Designing a minibinder against a bacterial transcriptional regulator, one substitution at a time

Some protein surfaces ask a binder for several kinds of chemistry at once, and this one does. The target is a helix-turn-helix transcriptional regulator from Bacteria, and the sequence used here may be only one domain of it. The site has a greasy part, where Phe46, Leu65, Val86 and Tyr88 lie. Around it are positive charges: Lys48, Lys58, Arg66 and Arg76. To one side runs a loop rich in proline, Val82-Pro83-Pro84. A binder has to bury oily side chains without leaving charges unsatisfied, and it has to find something that sits well against proline.

The target sequence: MKKKDIHITPDTYDPAVCPVARTLGIIGGKWKPLILYLVSEGVNRFGKLSACLPGISKHMLTRQLRELEEDGILIRAVYPEVPPRVEYALTEKGRSLSAVTMAIMKWGQENL

The binder is a 66-residue chain of three helices. Every structure and every outcome described here comes from a prediction model, not from a laboratory measurement.

The starting binder sequence: MEELYELVRNSEGEDRILAAGFLYSSASENVEQALRRSGGDRQSPAYRRARRNLAEAYRFTKRALQ

A model of the two together, with the target as the first chain:
């Protein structure tokens, strides 16, 4: 990270404006990084996501996906079949997180 | 699965449509998992049960969304 991109100011550590805190507010937690990884690998339907995330409740998965959509990280496609087909994809903003999630994964592989 | 059946029952409008999609998606995945775990045996009891559950989810979804 370039030195001039980080300045120690009174608002650097304020969660409302700190870029680290804001980013973790979007992708933090137990489930959201895992969901993003799975969607990036083509796992894009609720049933398969649920099966790949043992321990998540269906209610929790529903909430996590909604929050990622609201934050502009995922886009939901609803096809008007009966029953409806619902698929998720990363937005451009979501795809831009790939380097971040990969760095987190690499650190975890090397240190945990 | 019963969590998703309740979600459909307790939702309205677009939320019900999404919940129905989630229910069917989950039932479909259960069929795929049962087939995979049986080594492709479409006669296995687990696969046949998953197929019946999928048919039930389909019928429930049709009723819930009419």
């Amino acid at each position: 990270m370039k030195k001039k991109d980080i300045h120690i100011t009174p608002d650097t550590y304020d969660p409302a404006v700190c870029p680290v805190a804001r980013t973790l507010g979007i992708i933090g937690g137990k489930w959201k990084p895992l969901i993003l990884y799975l969607v990036s690998e083509g796992v894009n339907r609720f049933g398969k996501l649920s099966a790949c995330l043992p321990g998540i409740s269906k209610h929790m998965l529903t909430r996590q996906l909604r929050e990622l959509e609201e934050d502009g990280i995922l886009i939901r496609a609803v096809y008007p079949e009966v029953p409806p087909r619902v698929e998720y994809a990363l937005t451009e903003k979501g795809r831009s997180l790939s380097a971040v999630t990969m760095a987190i994964m690499k650190w975890g592989q090397e240190n945990l | 699965m019963e969590e998703l059946y309740e979600l459909v029952r307790n939702s309205e409008g677009e939320d019900r449509i999404l919940a129905a999609g989630f229910l069917y998606s989950s039932a479909s995945e259960n069929v795929e998992q049962a087939l995979r775990r049986s080594g492709g045996d479409r006669q296995s009891p687990a696969y046949r049960r998953a197929r019946r559950n999928l048919a039930e989810a389909y019928r429930f979804t049709k009723r819930a969304l009419q």

In the starting model, binder helix 1 lies near target residues Phe46 and Lys58, helix 2 crosses the middle of the site, and helix 3 rests against the proline loop. Each round below changes the best design so far and is compared with it.

What happens when Glu3 on helix 1 is shortened and Gly21 on helix 2 gains a side chain, E3D with G21V?

Prediction: the pair is strongly disfavored by the calculation, and the starting design stays. Glu3 had used its side chain to hydrogen-bond to the backbone of the target's Lys58 and His59, while Gly21 made almost no contact. With both substitutions, the model finds no reliable placement for the binder. Asp keeps the charge but is shorter, so it may not reach as well; the added bulk of Val21 could equally be to blame, and this round cannot separate them.

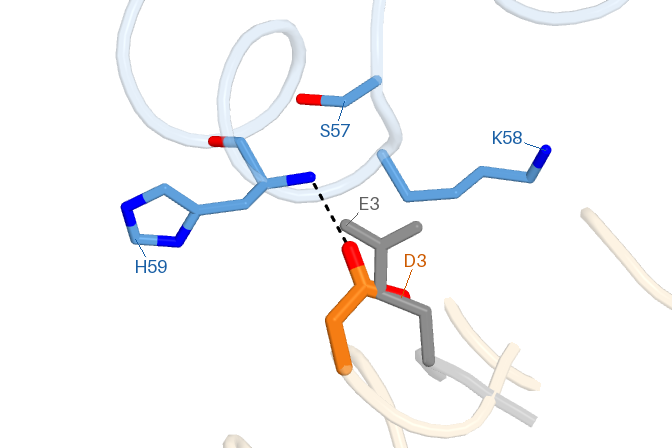
Close-up of E3D near the target's Ser57, Lys58 and His59, with the old side chain in gray, the new one in orange and the target's residues in blue. Throughout, dashed lines are the polar contacts of just the one model drawn; the discussion ignores those that don't recur across predictions.

Can a small residue in the middle of helix 2 be traded for a large aromatic one, A19Y?

Prediction: A19Y is predicted to boost binding, and it is carried forward. Ala19 had no lasting contact with the target. Tyr19 packs against the target's Thr62 and hydrogen-bonds to Arg66. Elsewhere, binder Leu7 now packs on His59 and binder Asp15 forms a salt bridge with Arg66. The likely reason is that Tyr offers both a ring to bury and a polar group for the neighboring arginine.

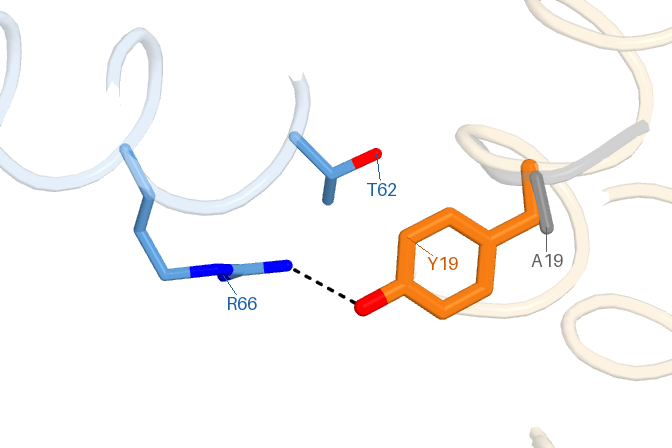
Close-up of A19Y beside the target's Thr62 and Arg66.

Does helix 1 tolerate a proline near its start, L4P?

Prediction: no, L4P ranks far lower and is dropped. Leu4 had packed on the target's Phe46 and Lys58, and with Pro4 the model loses any trustworthy pose. Proline fits poorly into most helices and is also smaller than leucine, so either the helix or the lost packing may be responsible.

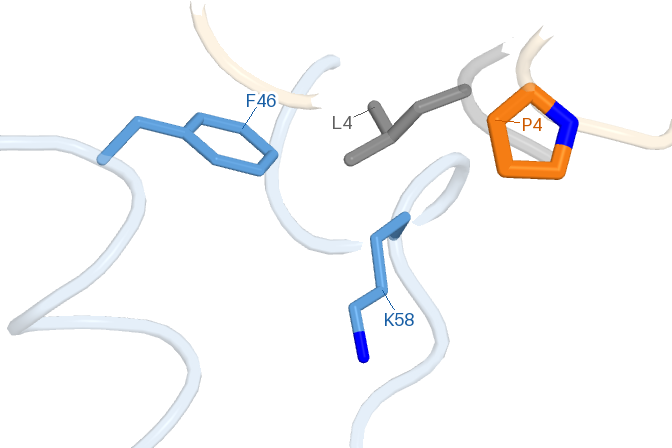
Close-up of L4P near the target's Phe46 and Lys58.

What if Leu18, on helix 2, becomes a positively charged residue, L18K?

Prediction: L18K is predicted to diminish binding, so Leu18 stays. The leucine packs on the target's Arg76 and Val86. Lys18 still lies along Arg76 but no longer touches Val86, and it brings one positive charge close to another. That repulsion probably outweighs a new contact between binder Lys62 and the target's Val82.

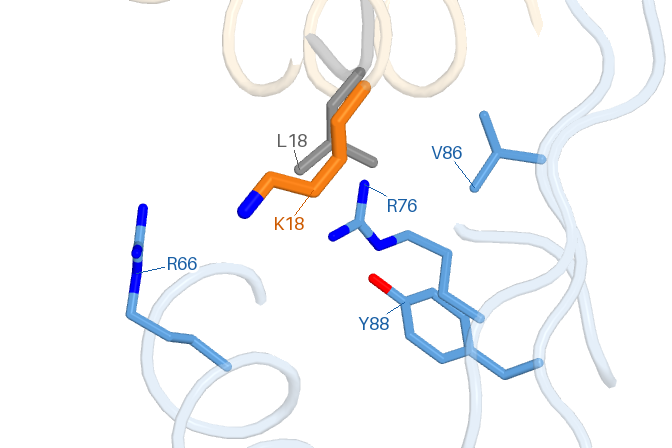
Close-up of L18K with the target's Arg66, Arg76, Val86 and Tyr88.

How much does the aromatic ring of Tyr58, on helix 3, matter when it is cut back to a small aliphatic side chain, Y58V?

Prediction: hardly at all, since Y58V ranks about level with the best design so far, which is kept. Both Tyr58 and Val58 pack on the target's Pro83. Binder Phe22 loses its contact with Val86 in this model, yet the ranking barely moves. A modest oily side chain seems to be enough here.

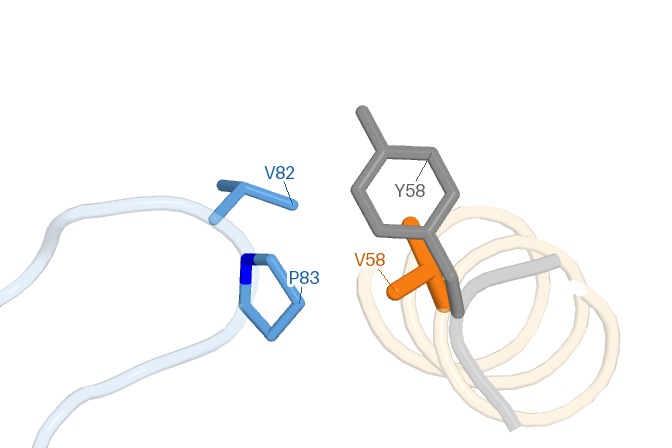
Close-up of Y58V near the target's Val82 and Pro83.

Can Phe22, in the middle of helix 2, make do with a smaller oily side chain, F22V?

Prediction: F22V is heavily disfavored by the calculation and goes no further. Phe22 touches four target residues, Phe46, Thr62, Val86 and Tyr88. With Val22 the model cannot commit to a binding pose. Valine is still hydrophobic, so the loss is more plausibly one of size than of greasiness.

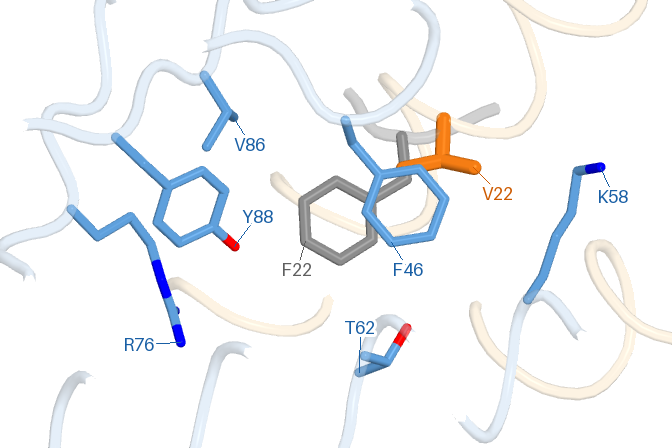
Close-up of F22V with the target's Phe46, Lys58, Thr62, Arg76, Val86 and Tyr88.

What do two more polar side chains do when they arrive together, L4K on helix 1 and Y24H on helix 2?

Prediction: the double substitution ranks far lower, and neither change is kept. Leu4 had packed on the target's Phe46 and Lys58, and Tyr24 on Pro83; the new model gives no dependable pose. Lys4 would put a positive charge where Leu4 met the target's own Lys58, a likely source of trouble, though the share owed to His24 is unknown.

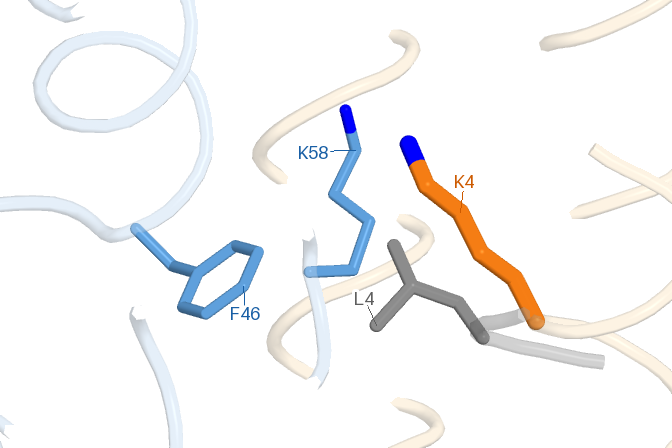
Close-up of L4K, laid onto the earlier design's pose, near the target's Phe46 and Lys58.

Would a bulky oily residue serve better than a small polar one at position 25 of helix 2, S25L?

Prediction: S25L is predicted to diminish binding severely, and Ser25 remains. The serine side chain hydrogen-bonds to the backbone of the target's Gly47. Leucine cannot make that bond and is larger, and the model no longer produces a convincing pose. The lost hydrogen bond, the added bulk or both may explain it.

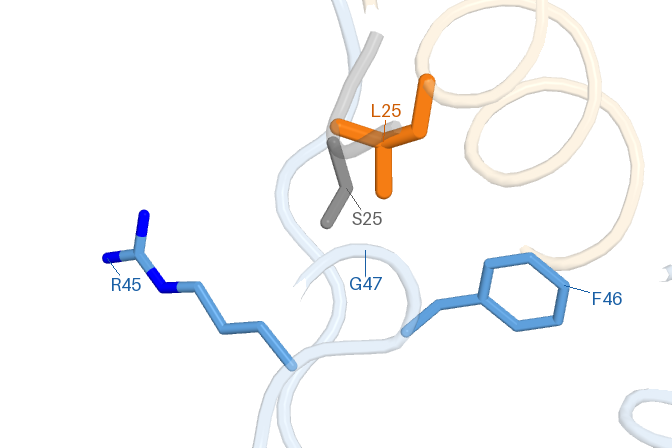
Close-up of S25L near the target's Arg45, Phe46 and Gly47.

What if two oily positions turn polar in the same design, L4S on helix 1 and F22D on helix 2?

Prediction: this pair falls far down the ranking and is set aside. Ser4 keeps only a faint contact with the target's Lys58. Asp22 still reaches Phe46 and hydrogen-bonds to the backbone of Gly47, but its contacts with Thr62, Val86 and Tyr88 are gone. The whole binder shifts, and Glu3 gives up its bonds to Lys58 and His59. New contacts appear, including a salt bridge from binder Glu14 to Arg76, but they do not compensate. Polar groups in a greasy site are the probable problem, with the blame shared between the two changes.

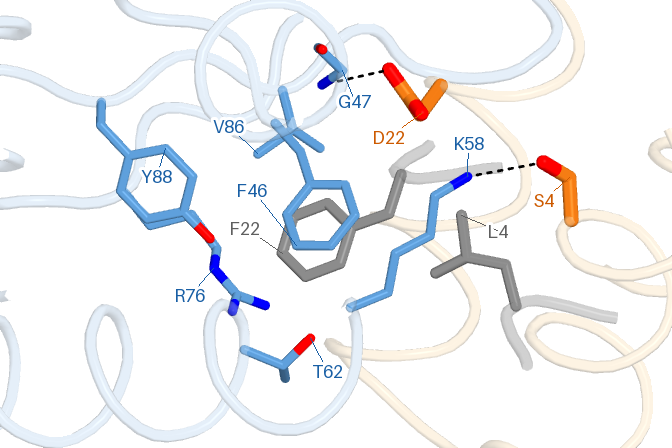
Close-up of F22D and L4S with the target's Phe46, Gly47, Lys58, Thr62, Arg76, Val86 and Tyr88.

Can the proline loop be better served from helix 3 by swapping a polar residue for an oily one, T61I?

Prediction: yes, T61I ranks higher and joins the best design so far. Thr61 packs on the target's Pro83, and so does Ile61, so the listed contact is unchanged. Isoleucine is larger and more hydrophobic, which probably makes the same contact worth more.

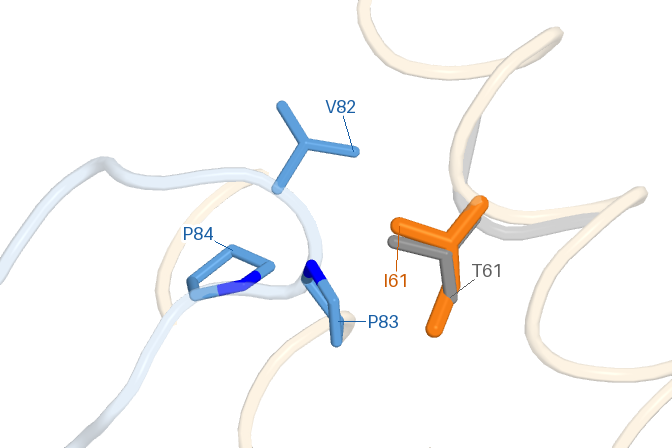
Close-up of T61I beside the target's Val82, Pro83 and Pro84.

With a positively charged arginine nearby, is a negative charge useful at position 25, S25D?

Prediction: S25D makes no real difference to the ranking, and Ser25 is retained. The serine's hydrogen bond to the backbone of Gly47 disappears, while Asp25 forms a salt bridge with the target's Arg45. One polar interaction appears to be exchanged for another of similar value.

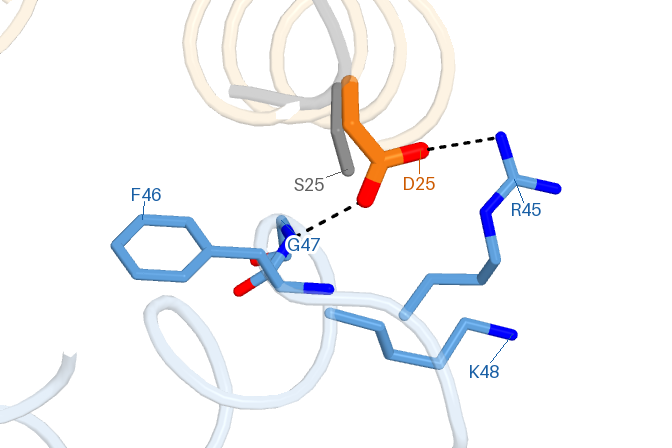
Close-up of S25D near the target's Arg45, Phe46, Gly47 and Lys48.

Does Tyr24, on helix 2, need its ring, or will a flexible polar side chain do, Y24Q?

Prediction: Y24Q is disfavored by the calculation, and Tyr24 stays. Gln24 still packs on the target's Pro83, as tyrosine did, but binder Phe22 loses its contact with Val86. Aromatic rings generally stack well on proline, and an amide is a weaker substitute, which may account for the drop.

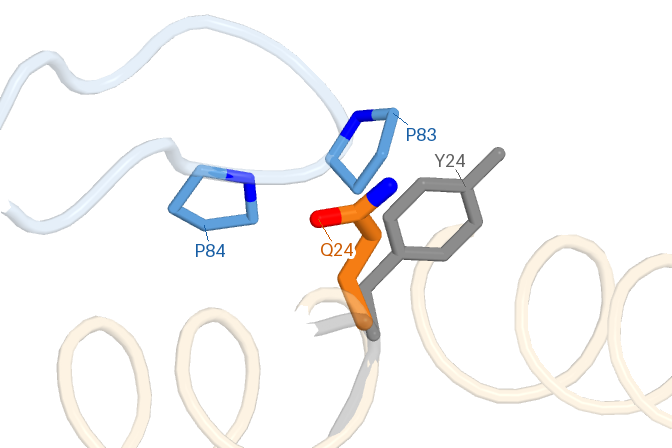
Close-up of Y24Q near the target's Pro83 and Pro84.

Might an oily but non-aromatic side chain do the job at the same position, Y24M, here paired with Q33N at the far end of helix 2?

Prediction: this combination also ranks lower, and the best design so far is unchanged. Met24 keeps the contact with the target's Pro83, and residue 33 only grazes Ala51 whether it is Gln or Asn. The contacts therefore do not explain the result. Loss of the aromatic ring is a reasonable suspect, but Q33N was not tested alone.

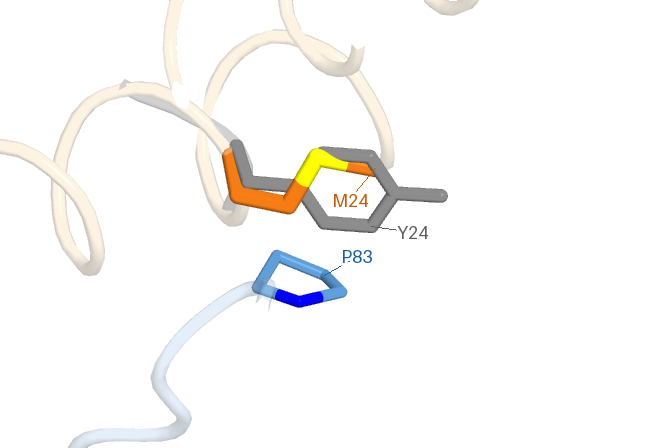
Close-up of Y24M against the target's Pro83.

What follows when Leu7 on helix 1 becomes a longer, more flexible residue and Phe22 gains a hydroxyl, L7M with F22Y?

Prediction: together they are predicted to boost binding, and both are carried forward. Leu7 had packed on the target's His59; Met7 packs on His59 and Lys58. Tyr22 keeps Phe46 and Thr62 and now hydrogen-bonds to Tyr88, although binder Glu29 loses its contact with Ala51. Tyrosine keeps the ring while adding a polar group, a plausible advantage, but the pair was tested only as a pair and the credit cannot be divided.

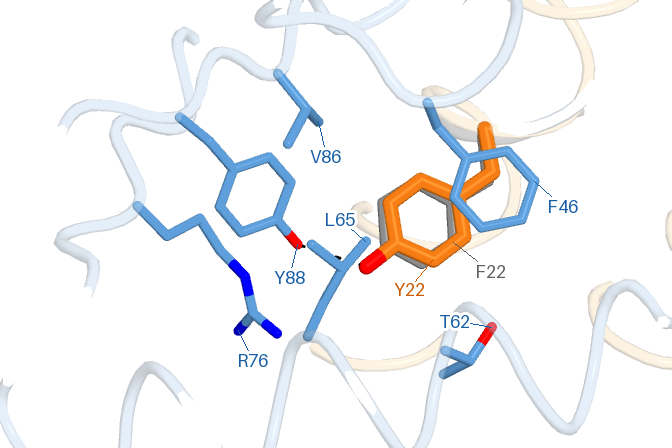
Close-up of F22Y with the target's Phe46, Thr62, Leu65, Arg76, Val86 and Tyr88.

Is there room for a larger oily residue at position 18, L18F?

Prediction: L18F is predicted to diminish binding, so the leucine is kept again. Leu18 packs on the target's Arg76 and Val86; Phe18 holds on to Arg76 but trades Val86 for Val78. The bigger ring probably fits less neatly in the space that leucine fills.

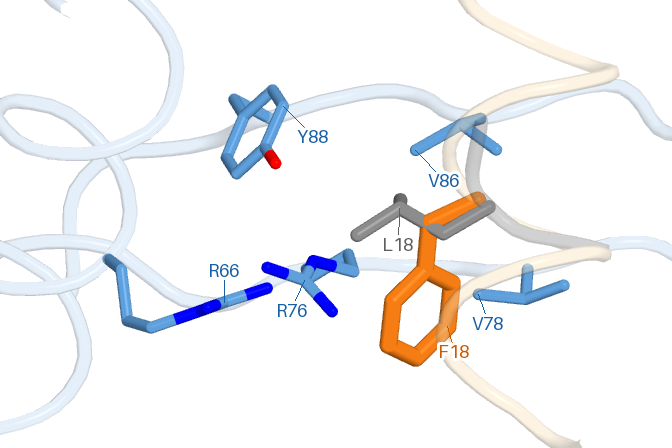
Close-up of L18F with the target's Arg66, Arg76, Val78, Val86 and Tyr88.

And is there room for a still larger one at position 4 of helix 1, L4W?

Prediction: L4W ranks lower and is not adopted. Trp4 packs on the same two target residues as Leu4, Phe46 and Lys58. Its neighbor Glu3, however, loses its hydrogen bonds to the backbone of Lys58 and His59. New contacts from binder Glu29 to Ala51 and Lys62 to Val82 do not make up for this. The size of tryptophan may well be what displaces Glu3.

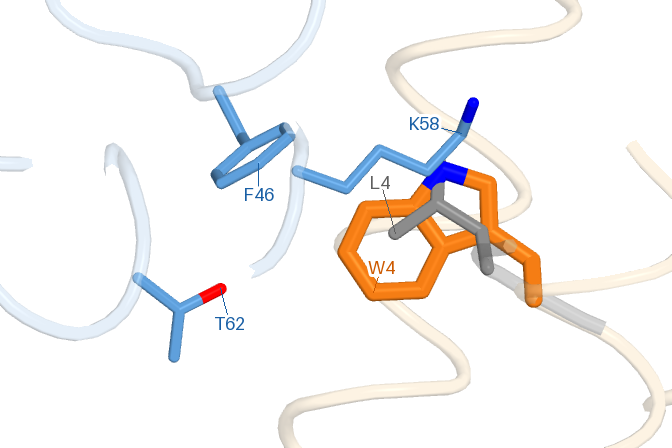
Close-up of L4W near the target's Phe46, Lys58 and Thr62.

Finally, can an aromatic ring replace the small serine at position 25, S25F?

Prediction: S25F is strongly disfavored by the calculation, and Ser25 stays. The hydrogen bond to the backbone of Gly47 is gone, and Phe25 packs on the target's Pro84 and Arg85 instead. Binder Glu29 turns to Arg45, while Ala20 loses Pro84 and Tyr22 loses Thr62. A large ring seems to disturb its surroundings more than its own contacts repay.

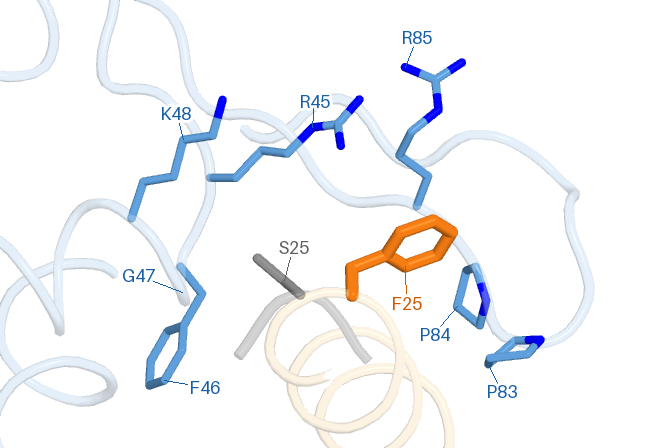
Close-up of S25F with the target's Arg45, Phe46, Gly47, Lys48, Pro83, Pro84 and Arg85.

The best design overall is therefore the one that carries A19Y, T61I, L7M and F22Y. It is predicted to bind far better than the starting design, and its modelled interface is a confident one. Whether it binds in reality is unknown.

The final binder sequence: MEELYEMVRNSEGEDRILYAGYLYSSASENVEQALRRSGGDRQSPAYRRARRNLAEAYRFIKRALQ

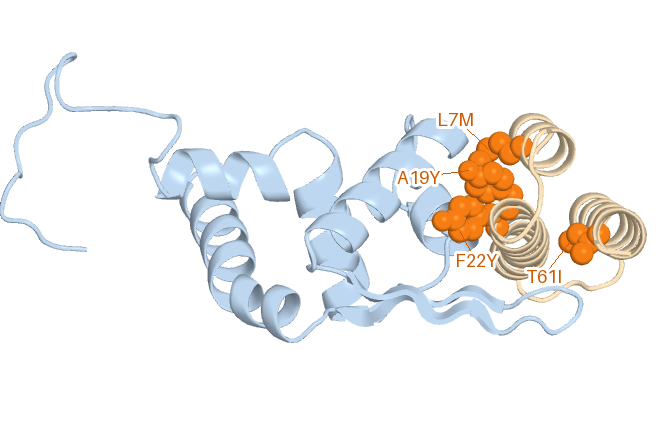
The whole final complex, with the target in pale blue, the binder in pale orange, and the side chains that differ from the start shown as orange spheres.

What does this target want from a binder? The predictions favor a large aromatic residue at position 22, in the greasy center by Phe46, Thr62 and Tyr88. Valine fails there, and aspartate fails in company with L4S; tyrosine does well, though only alongside L7M. Position 4 favors leucine, a mid-sized oily side chain: proline and tryptophan both rank lower, as do lysine and serine in paired changes. Position 18 also favors leucine, which reaches both Arg76 and Val86, whereas lysine and phenylalanine each lose Val86.

Around that center, polar groups earn their place when they have a partner. Tyr19 meets Arg66, and Glu3 holds the backbone at Lys58 and His59, although its replacement was tried only together with G21V. Position 25 favors something small and polar: serine and aspartate rank alike, while leucine and phenylalanine are costly.

Against the proline loop, the predictions favor tyrosine at position 24 and an oily residue at 61, while position 58 accepts either tyrosine or valine. The things to avoid are positive charge beside the target's arginines and lysines, polar side chains in the greasy center, and bulk where a small residue is already making a good hydrogen bond.